The target is a DNA-binding MarR family transcriptional regulator from Actinomycetes.

Target sequence: MEDAVDRILGQWRRERPDDVDDLWPMGLVGRIQRLDRILDRELKAFYATRDLELWEADVLLTLRRSGAPYALTPGALLKAAMITSGAMTNRIDRLEAKGLVQRSPGPDDRRSVRVQLTPRALELIDEFFAEHMANEARLFAALTAGEREQLAALLRTALHALGDTDIT

Starting minibinder sequence: SVEEAERATRKIMRRVADLLALALRAAARAKLPQEAGRELLGYIRKALKYHLRKFRERGNPFAEEFRRWAEKLMADAEKEVAGFS

Predicted starting complex, target first:
């Protein structure tokens, strides 16, 4: 059973036969990169049928899991998001225009802004949440429950070693 | 309006049926055991329960049609999963 990365590594073994034992990092990095691209495409397609961009869903879910009152500053949002990075102000503007978030002054610094889910956004999240889980679960349907746990544990070890340990 | 309620109901039916079809194709391609298939169906069932509750809360005249459709959808899906290893 071979995947695209096996094909690519085959090319490198032919082009650099003296480096064969040193190619293993490409097998890990390449598979993660290709999987990320596929997951990104599939999640974008899922949210598109619900009139959401993937980054919009990411921001909404980040606020939702932060607990009542579902409000964070833009800086806290950026740190707590699963995938969204950069340009948070423009993204907040767009979500506010859609009626999904609202801004309020921060309690400790009136120049700071908190971004909070609207009741409409809370209902939207509740509507799609189980469907979202089904969509992600199907993407890993080829793995057993034990294999999914093992893969997650190995990725956790790698992320921890690279310093990705905090969302605050 | 009744027409708006029908359109909204049909849109949700199509979305959930399409997601279920994607999930079942993935499970069949991977030759998943029945337990894994039932796990995937559990998420779909939760989505269907949420929509039915909301349709009833809002007085949607298609709520019982949706319920009957959802029950048949899941019964057919369960038969398919029962054919897994």
């Amino acid at each position: 059973m071979e995947d695209a990365v096996d094909r690519i590594l085959g090319q490198w073994r032919r082009e650099r036969p003296d480096d064969v034992d040193d190619l293993w990092p490409m097998g890990l990095v390449g598979r993660i990169q290709r999987l990320d691209r596929i997951l990104d495409r599939e999640l974008k397609a899922f949210y598109a049928t619900r009139d959401l961009e993937l980054w919009e869903a990411d921001v909404l879910l980040t606020l939702r899991r932060s607990g009542a009152p579902y409000a964070l500053t833009p800086g806290a949002l950026l740190k707590a998001a699963m995938i969204t990075s950069g340009a948070m102000t423009n993204r907040i503007d767009r979500l506010e225009a859609k009626g999904l978030v609202q801004r309020s002054p921060g309690p400790d610094d009136r120049r700071s802004v908190r971004v909070q889910l609207t009741p409409r956004a809370l209902e939207l999240i509740d509507e799609f949440f189980a469907e979202h889980m089904a969509n992600e679960a199907r993407l890993f349907a080829a793995l057993t429950a034990g294999e999914r746990e093992q893969l997650a544990a190995l990725l956790r070890t790698a992320l921890h070693a690279l310093g990705d340990t905090d969302i605050t | 309006s009744v027409e708006e309620a029908e359109r909204a109901t049909r849109k949700i039916m199509r979305r959930v049926a399409d997601l279920l079809a994607l999930a079942l194709r993935a499970a069949a391609r991977a030759k998943l055991p029945q337990e894994a298939g039932r796990e995937l169906l559990g998420y779909i069932r939760k989505a269907l329960k949420y929509h039915l509750r909301k349709f009833r809360e809002r007085g949607n005249p298609f709520a019982e049609e949706f319920r009957r459709w959802a029950e048949k959808l899941m019964a057919d899906a369960e038969k398919e999963v029962a054919g897994f290893s």

Every structure and binding outcome described here comes from computation, and none has been measured in an experiment.

Problem: What does R15Q, in the binder's first helix, do to predicted binding?

Solution: Predicted binding is essentially unchanged. Glutamine removes a positive charge while keeping the position polar, but neither version has a reliable placement on the target, so there are no contacts to compare. The starting design remains the best design so far.

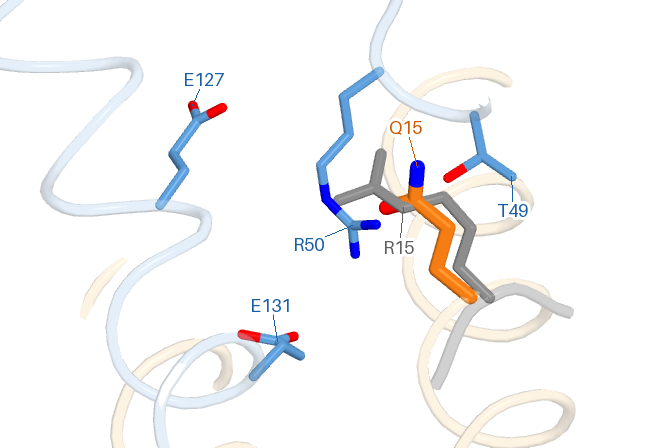
R15Q is shown with target residues T49, R50, E127 and E131, with the old side chain in gray, the new one in orange and the target's residues in blue. Dashes in these pictures mark polar contacts in a single prediction; the discussion ignores those that don't recur across predictions.

Problem: How does the binder fare with A47L+R58S, both in its second helix?

Solution: Computed binding goes down, and the pair is dropped. One substitution adds hydrophobic bulk, and the other trades a long, charged side chain for a short, polar one. The binding mode is uncertain before and after, and neither substitution can be blamed alone.

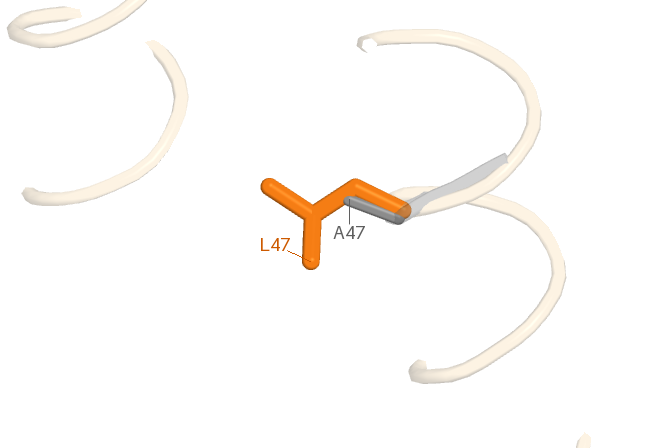
A47L is shown with the old binder laid onto the new pose and no target residue near enough to draw.

Problem: Does E80T, in the binder's third helix, make a difference?

Solution: It is predicted to be harmless, with no real gain, and is not kept. Threonine removes a negative charge and generally suits a helix less well than glutamate, but the binder finds no clear site with either.

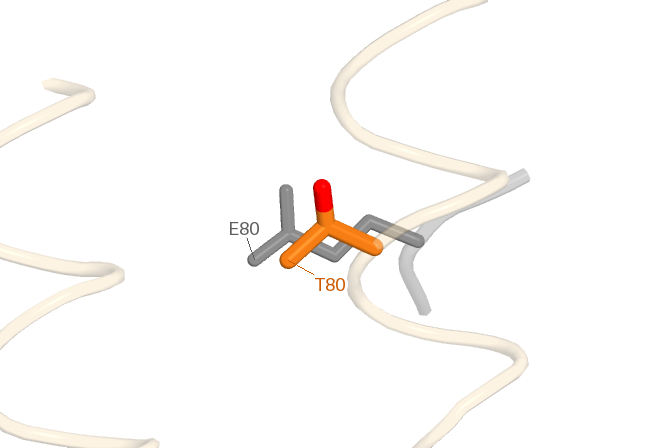
E80T is shown with no target residue within drawing range.

Problem: What follows from L19Y+Y50A, which adds an aromatic ring to the binder's first helix and removes one from its second?

Solution: The result is a predicted loss, so binder residues L19 and Y50 stay. Neither design docks convincingly, which leaves open whether the added ring, the missing ring or both are responsible.

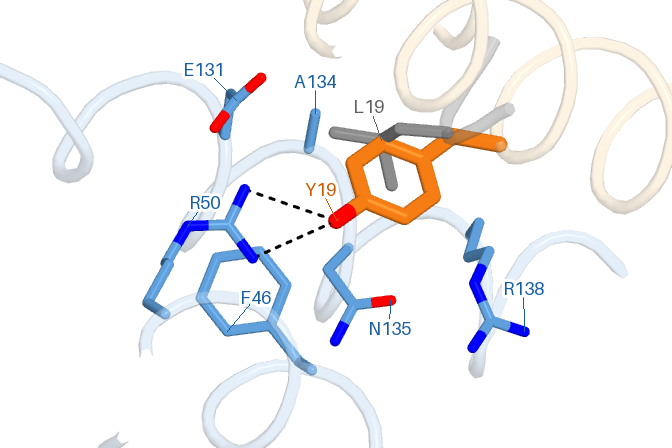
L19Y is shown with target residues F46, R50, E131, A134, N135 and R138.

Problem: What happens when A75S adds a hydroxyl group to the binder's third helix?

Solution: Predicted affinity stays about level, and alanine is retained. Both side chains are small, and the binder's position on the target remains unresolved.

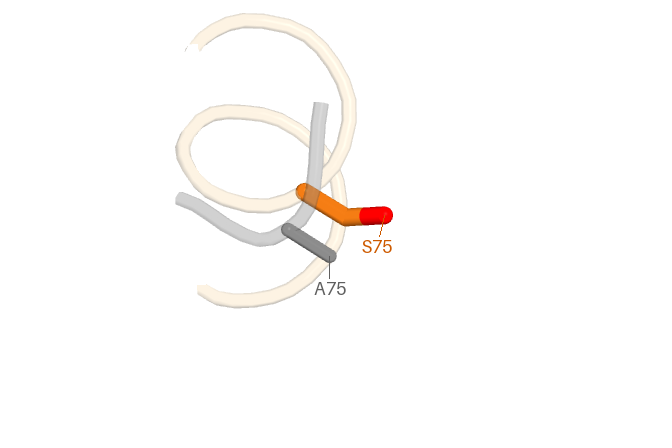
A75S is shown with no target residue close enough to include.

Problem: What does the same exchange do in the binder's second helix, as A47S?

Solution: Predicted binding is more or less unchanged, and the substitution is set aside. Serine adds polarity with little extra volume, but no dependable contacts can be assigned to either residue.

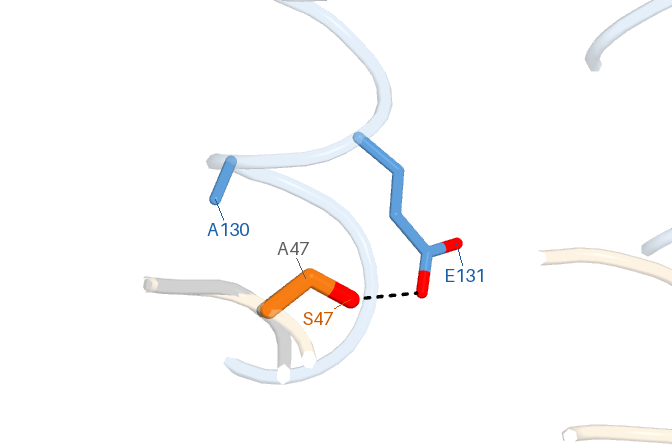
A47S is shown with target residues A130 and E131.

Problem: How does R58Y, in the binder's second helix, compare with the best design so far?

Solution: Computed binding holds roughly steady. Replacing a flexible, positive side chain with a neutral aromatic one leaves the docking uncertain, and the binder keeps R58.

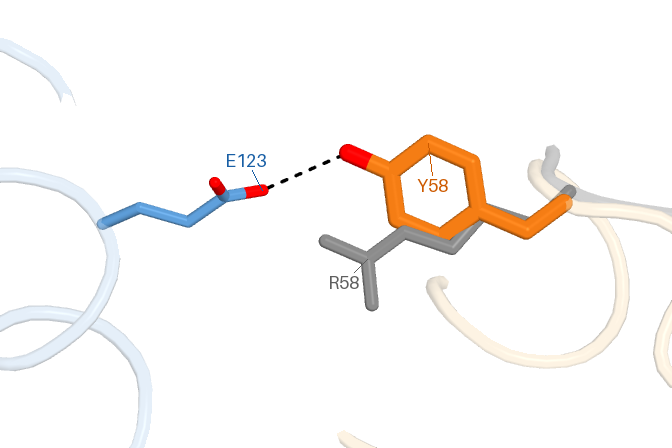
R58Y is shown with target residue E123.

Problem: What is the effect of V16H+L19R in the binder's first helix?

Solution: The pair is predicted to be harmful and is discarded. Two hydrophobic side chains give way to polar ones, which could disturb packing within the binder or against the target. Without a trustworthy complex this is only an inference, and the two effects cannot be separated.

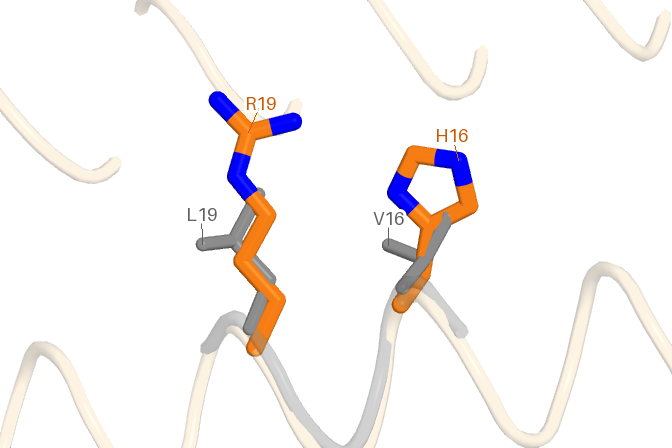
V16H+L19R is shown with the old binder superimposed on the new pose and no target residue near enough to draw.

Problem: Does it matter if Y43M replaces a ring in the binder's second helix with a flexible chain?

Solution: Predicted affinity hardly moves, so tyrosine stays. Methionine preserves much of the hydrophobic character, but neither design settles on the target clearly enough to show whether that matters.

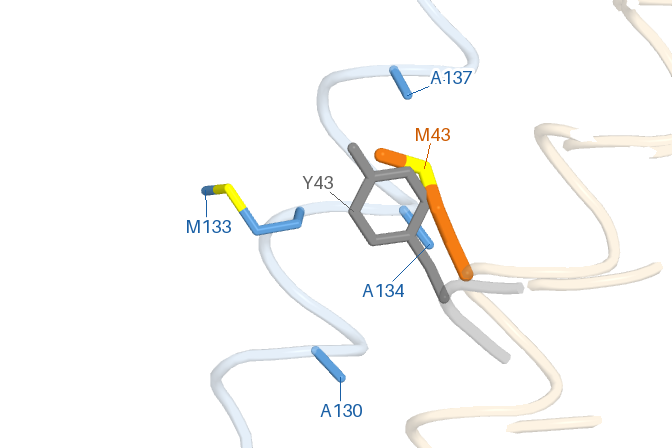
Y43M is shown with target residues A130, M133, A134 and A137.

Problem: How does the binder respond to A47T in its second helix?

Solution: Predicted binding is reduced, and alanine is kept. There are no reliable contacts to explain this. Since serine is tolerated, while threonine and the pair containing leucine both lose ground, the position may prefer a small side chain.

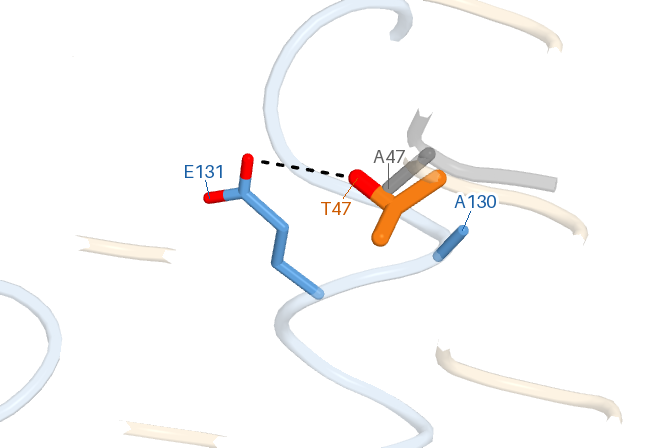
A47T is shown with target residues A130 and E131.

Problem: What comes of H51K, one turn farther along the binder's second helix?

Solution: Computed binding is about the same, and the substitution is not carried forward. Lysine is more flexible and more consistently positive than histidine, yet the binder still lacks a well-defined site.

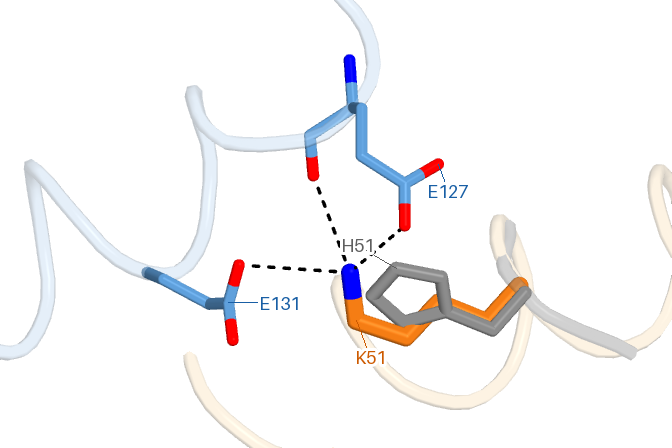
H51K is shown with target residues E127 and E131.

Problem: What does R7K do near the start of the binder's first helix?

Solution: It is predicted to be harmless but offers no clear advantage, so the starting design is still the best design so far. The positive charge is preserved. The arginine's contacts cannot be established, and the lysine makes no consistent contact with the target.

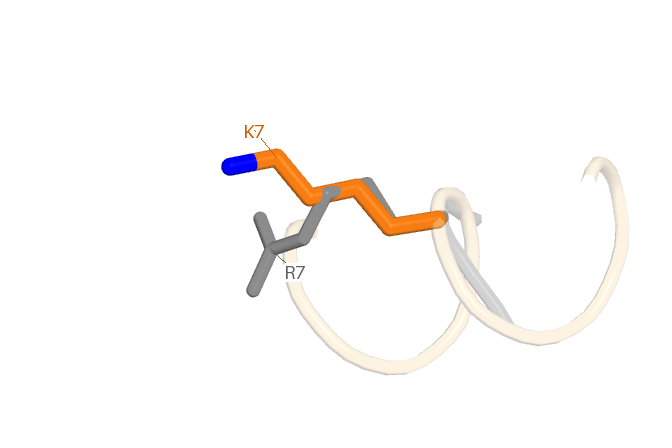
R7K is shown with no target residue in drawing range.

Problem: What happens with L32E, in the loop between the binder's first and second helices?

Solution: There is a large predicted gain, and this becomes the best design so far. The leucine version has no reliable placement, whereas binder E32 rests against T144 in a target loop. A charged side chain may suit this polar neighbor and the surrounding water better than leucine does. No salt bridge or hydrogen bond is seen for E32, however, and this contact alone does not explain the size of the gain.

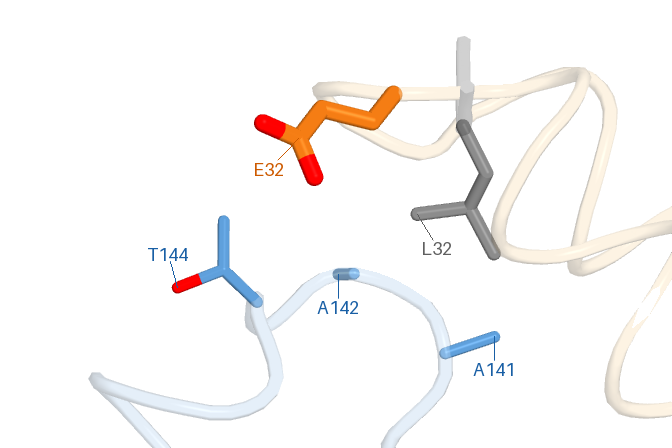
L32E is shown with target residues A141, A142 and T144.

Problem: With L32E in place, what does A23V+R25E in the binder's first helix do?

Solution: Predicted affinity increases, and both substitutions join the best design so far. Binder A23 only grazes target R138, while V23 lightly brushes both A134 and R138. Binder position 25 has no lasting contact with the target as either arginine or glutamate. Valine may fill a little more space, and the charge reversal may act indirectly, but neither is tested alone.

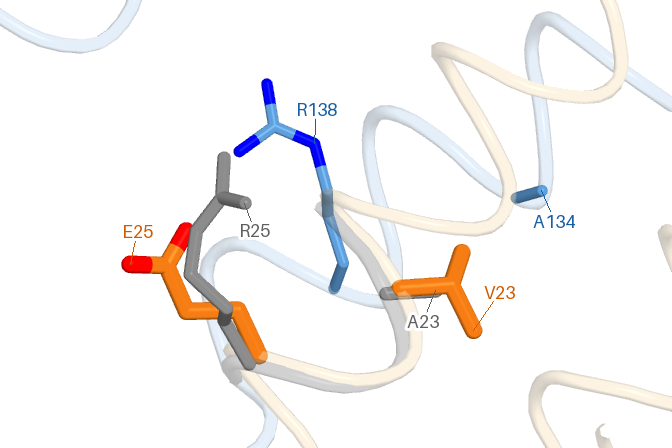
A23V+R25E is shown with target residues A134 and R138.

Problem: How does this design fare when R15S shortens a side chain in its first helix?

Solution: Predicted affinity decreases, so arginine stays. Binder R15 forms a salt bridge with target E127 and lies against target R50, despite their like charges. S15 avoids that repulsion and hydrogen-bonds to R50, but gives up both the salt bridge and the packing, which appear to be worth more.

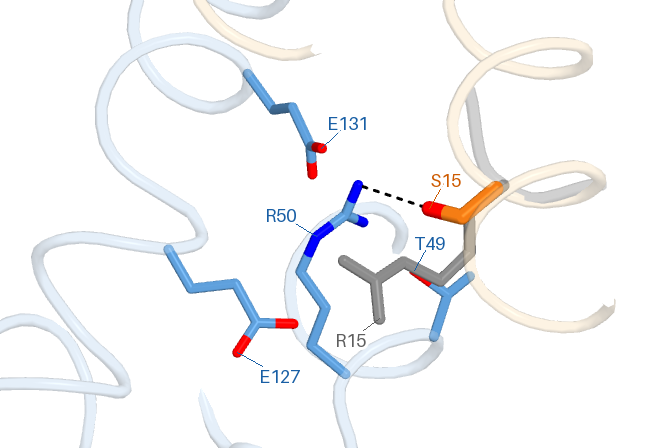
R15S is shown with target residues T49, R50, E127 and E131.

The best design overall carries L32E+A23V+R25E. Its predicted binding is greatly improved over the start, and its interface is modelled with confidence.

Final sequence: SVEEAERATRKIMRRVADLLALVLEAAARAKEPQEAGRELLGYIRKALKYHLRKFRERGNPFAEEFRRWAEKLMADAEKEVAGFS

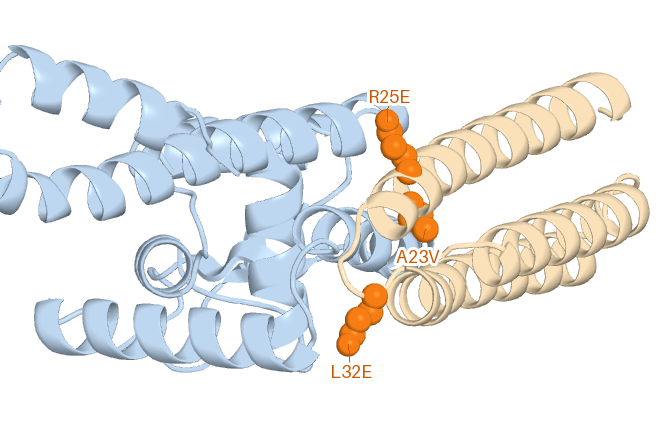
The whole final complex is shown with the target in pale blue, the binder in pale orange and the side chains that differ from the start as orange spheres.

The predictions favor a binder whose first two helices lay nonpolar and aromatic side chains along the target's helical stretch from D126 to R138. From the binder's first helix, L19 meets target E131, A134 and N135, while L22 and A26 lean on target R138. From the second, L40 sits against target A137 and R138, Y43 covers target M133, A134 and A137, A47 meets target E131, and Y50 lies over target D126 and E127.

Around this patch, the modelled interface calls for complementary charges. Binder K11, R15, K31 and R58 form salt bridges with target D51, E127, E147 and E123, respectively. Binder E39 pairs with target R148, and binder H51 touches target E127 and hydrogen-bonds to E131. Most of these roles are read from the final structure. R15Q, Y43M, H51K and R58Y change little in a binder with no settled placement, which does not show that the final interface would tolerate them.

On the binder, the predictions most clearly favor glutamate over leucine at loop position 32, valine at 23 together with glutamate at 25, and the long, positive arginine over serine at 15. More tentatively, they favor keeping position 47 small and avoiding L19Y+Y50A and V16H+L19R, both of which replace side chains that pack against the target in the final model.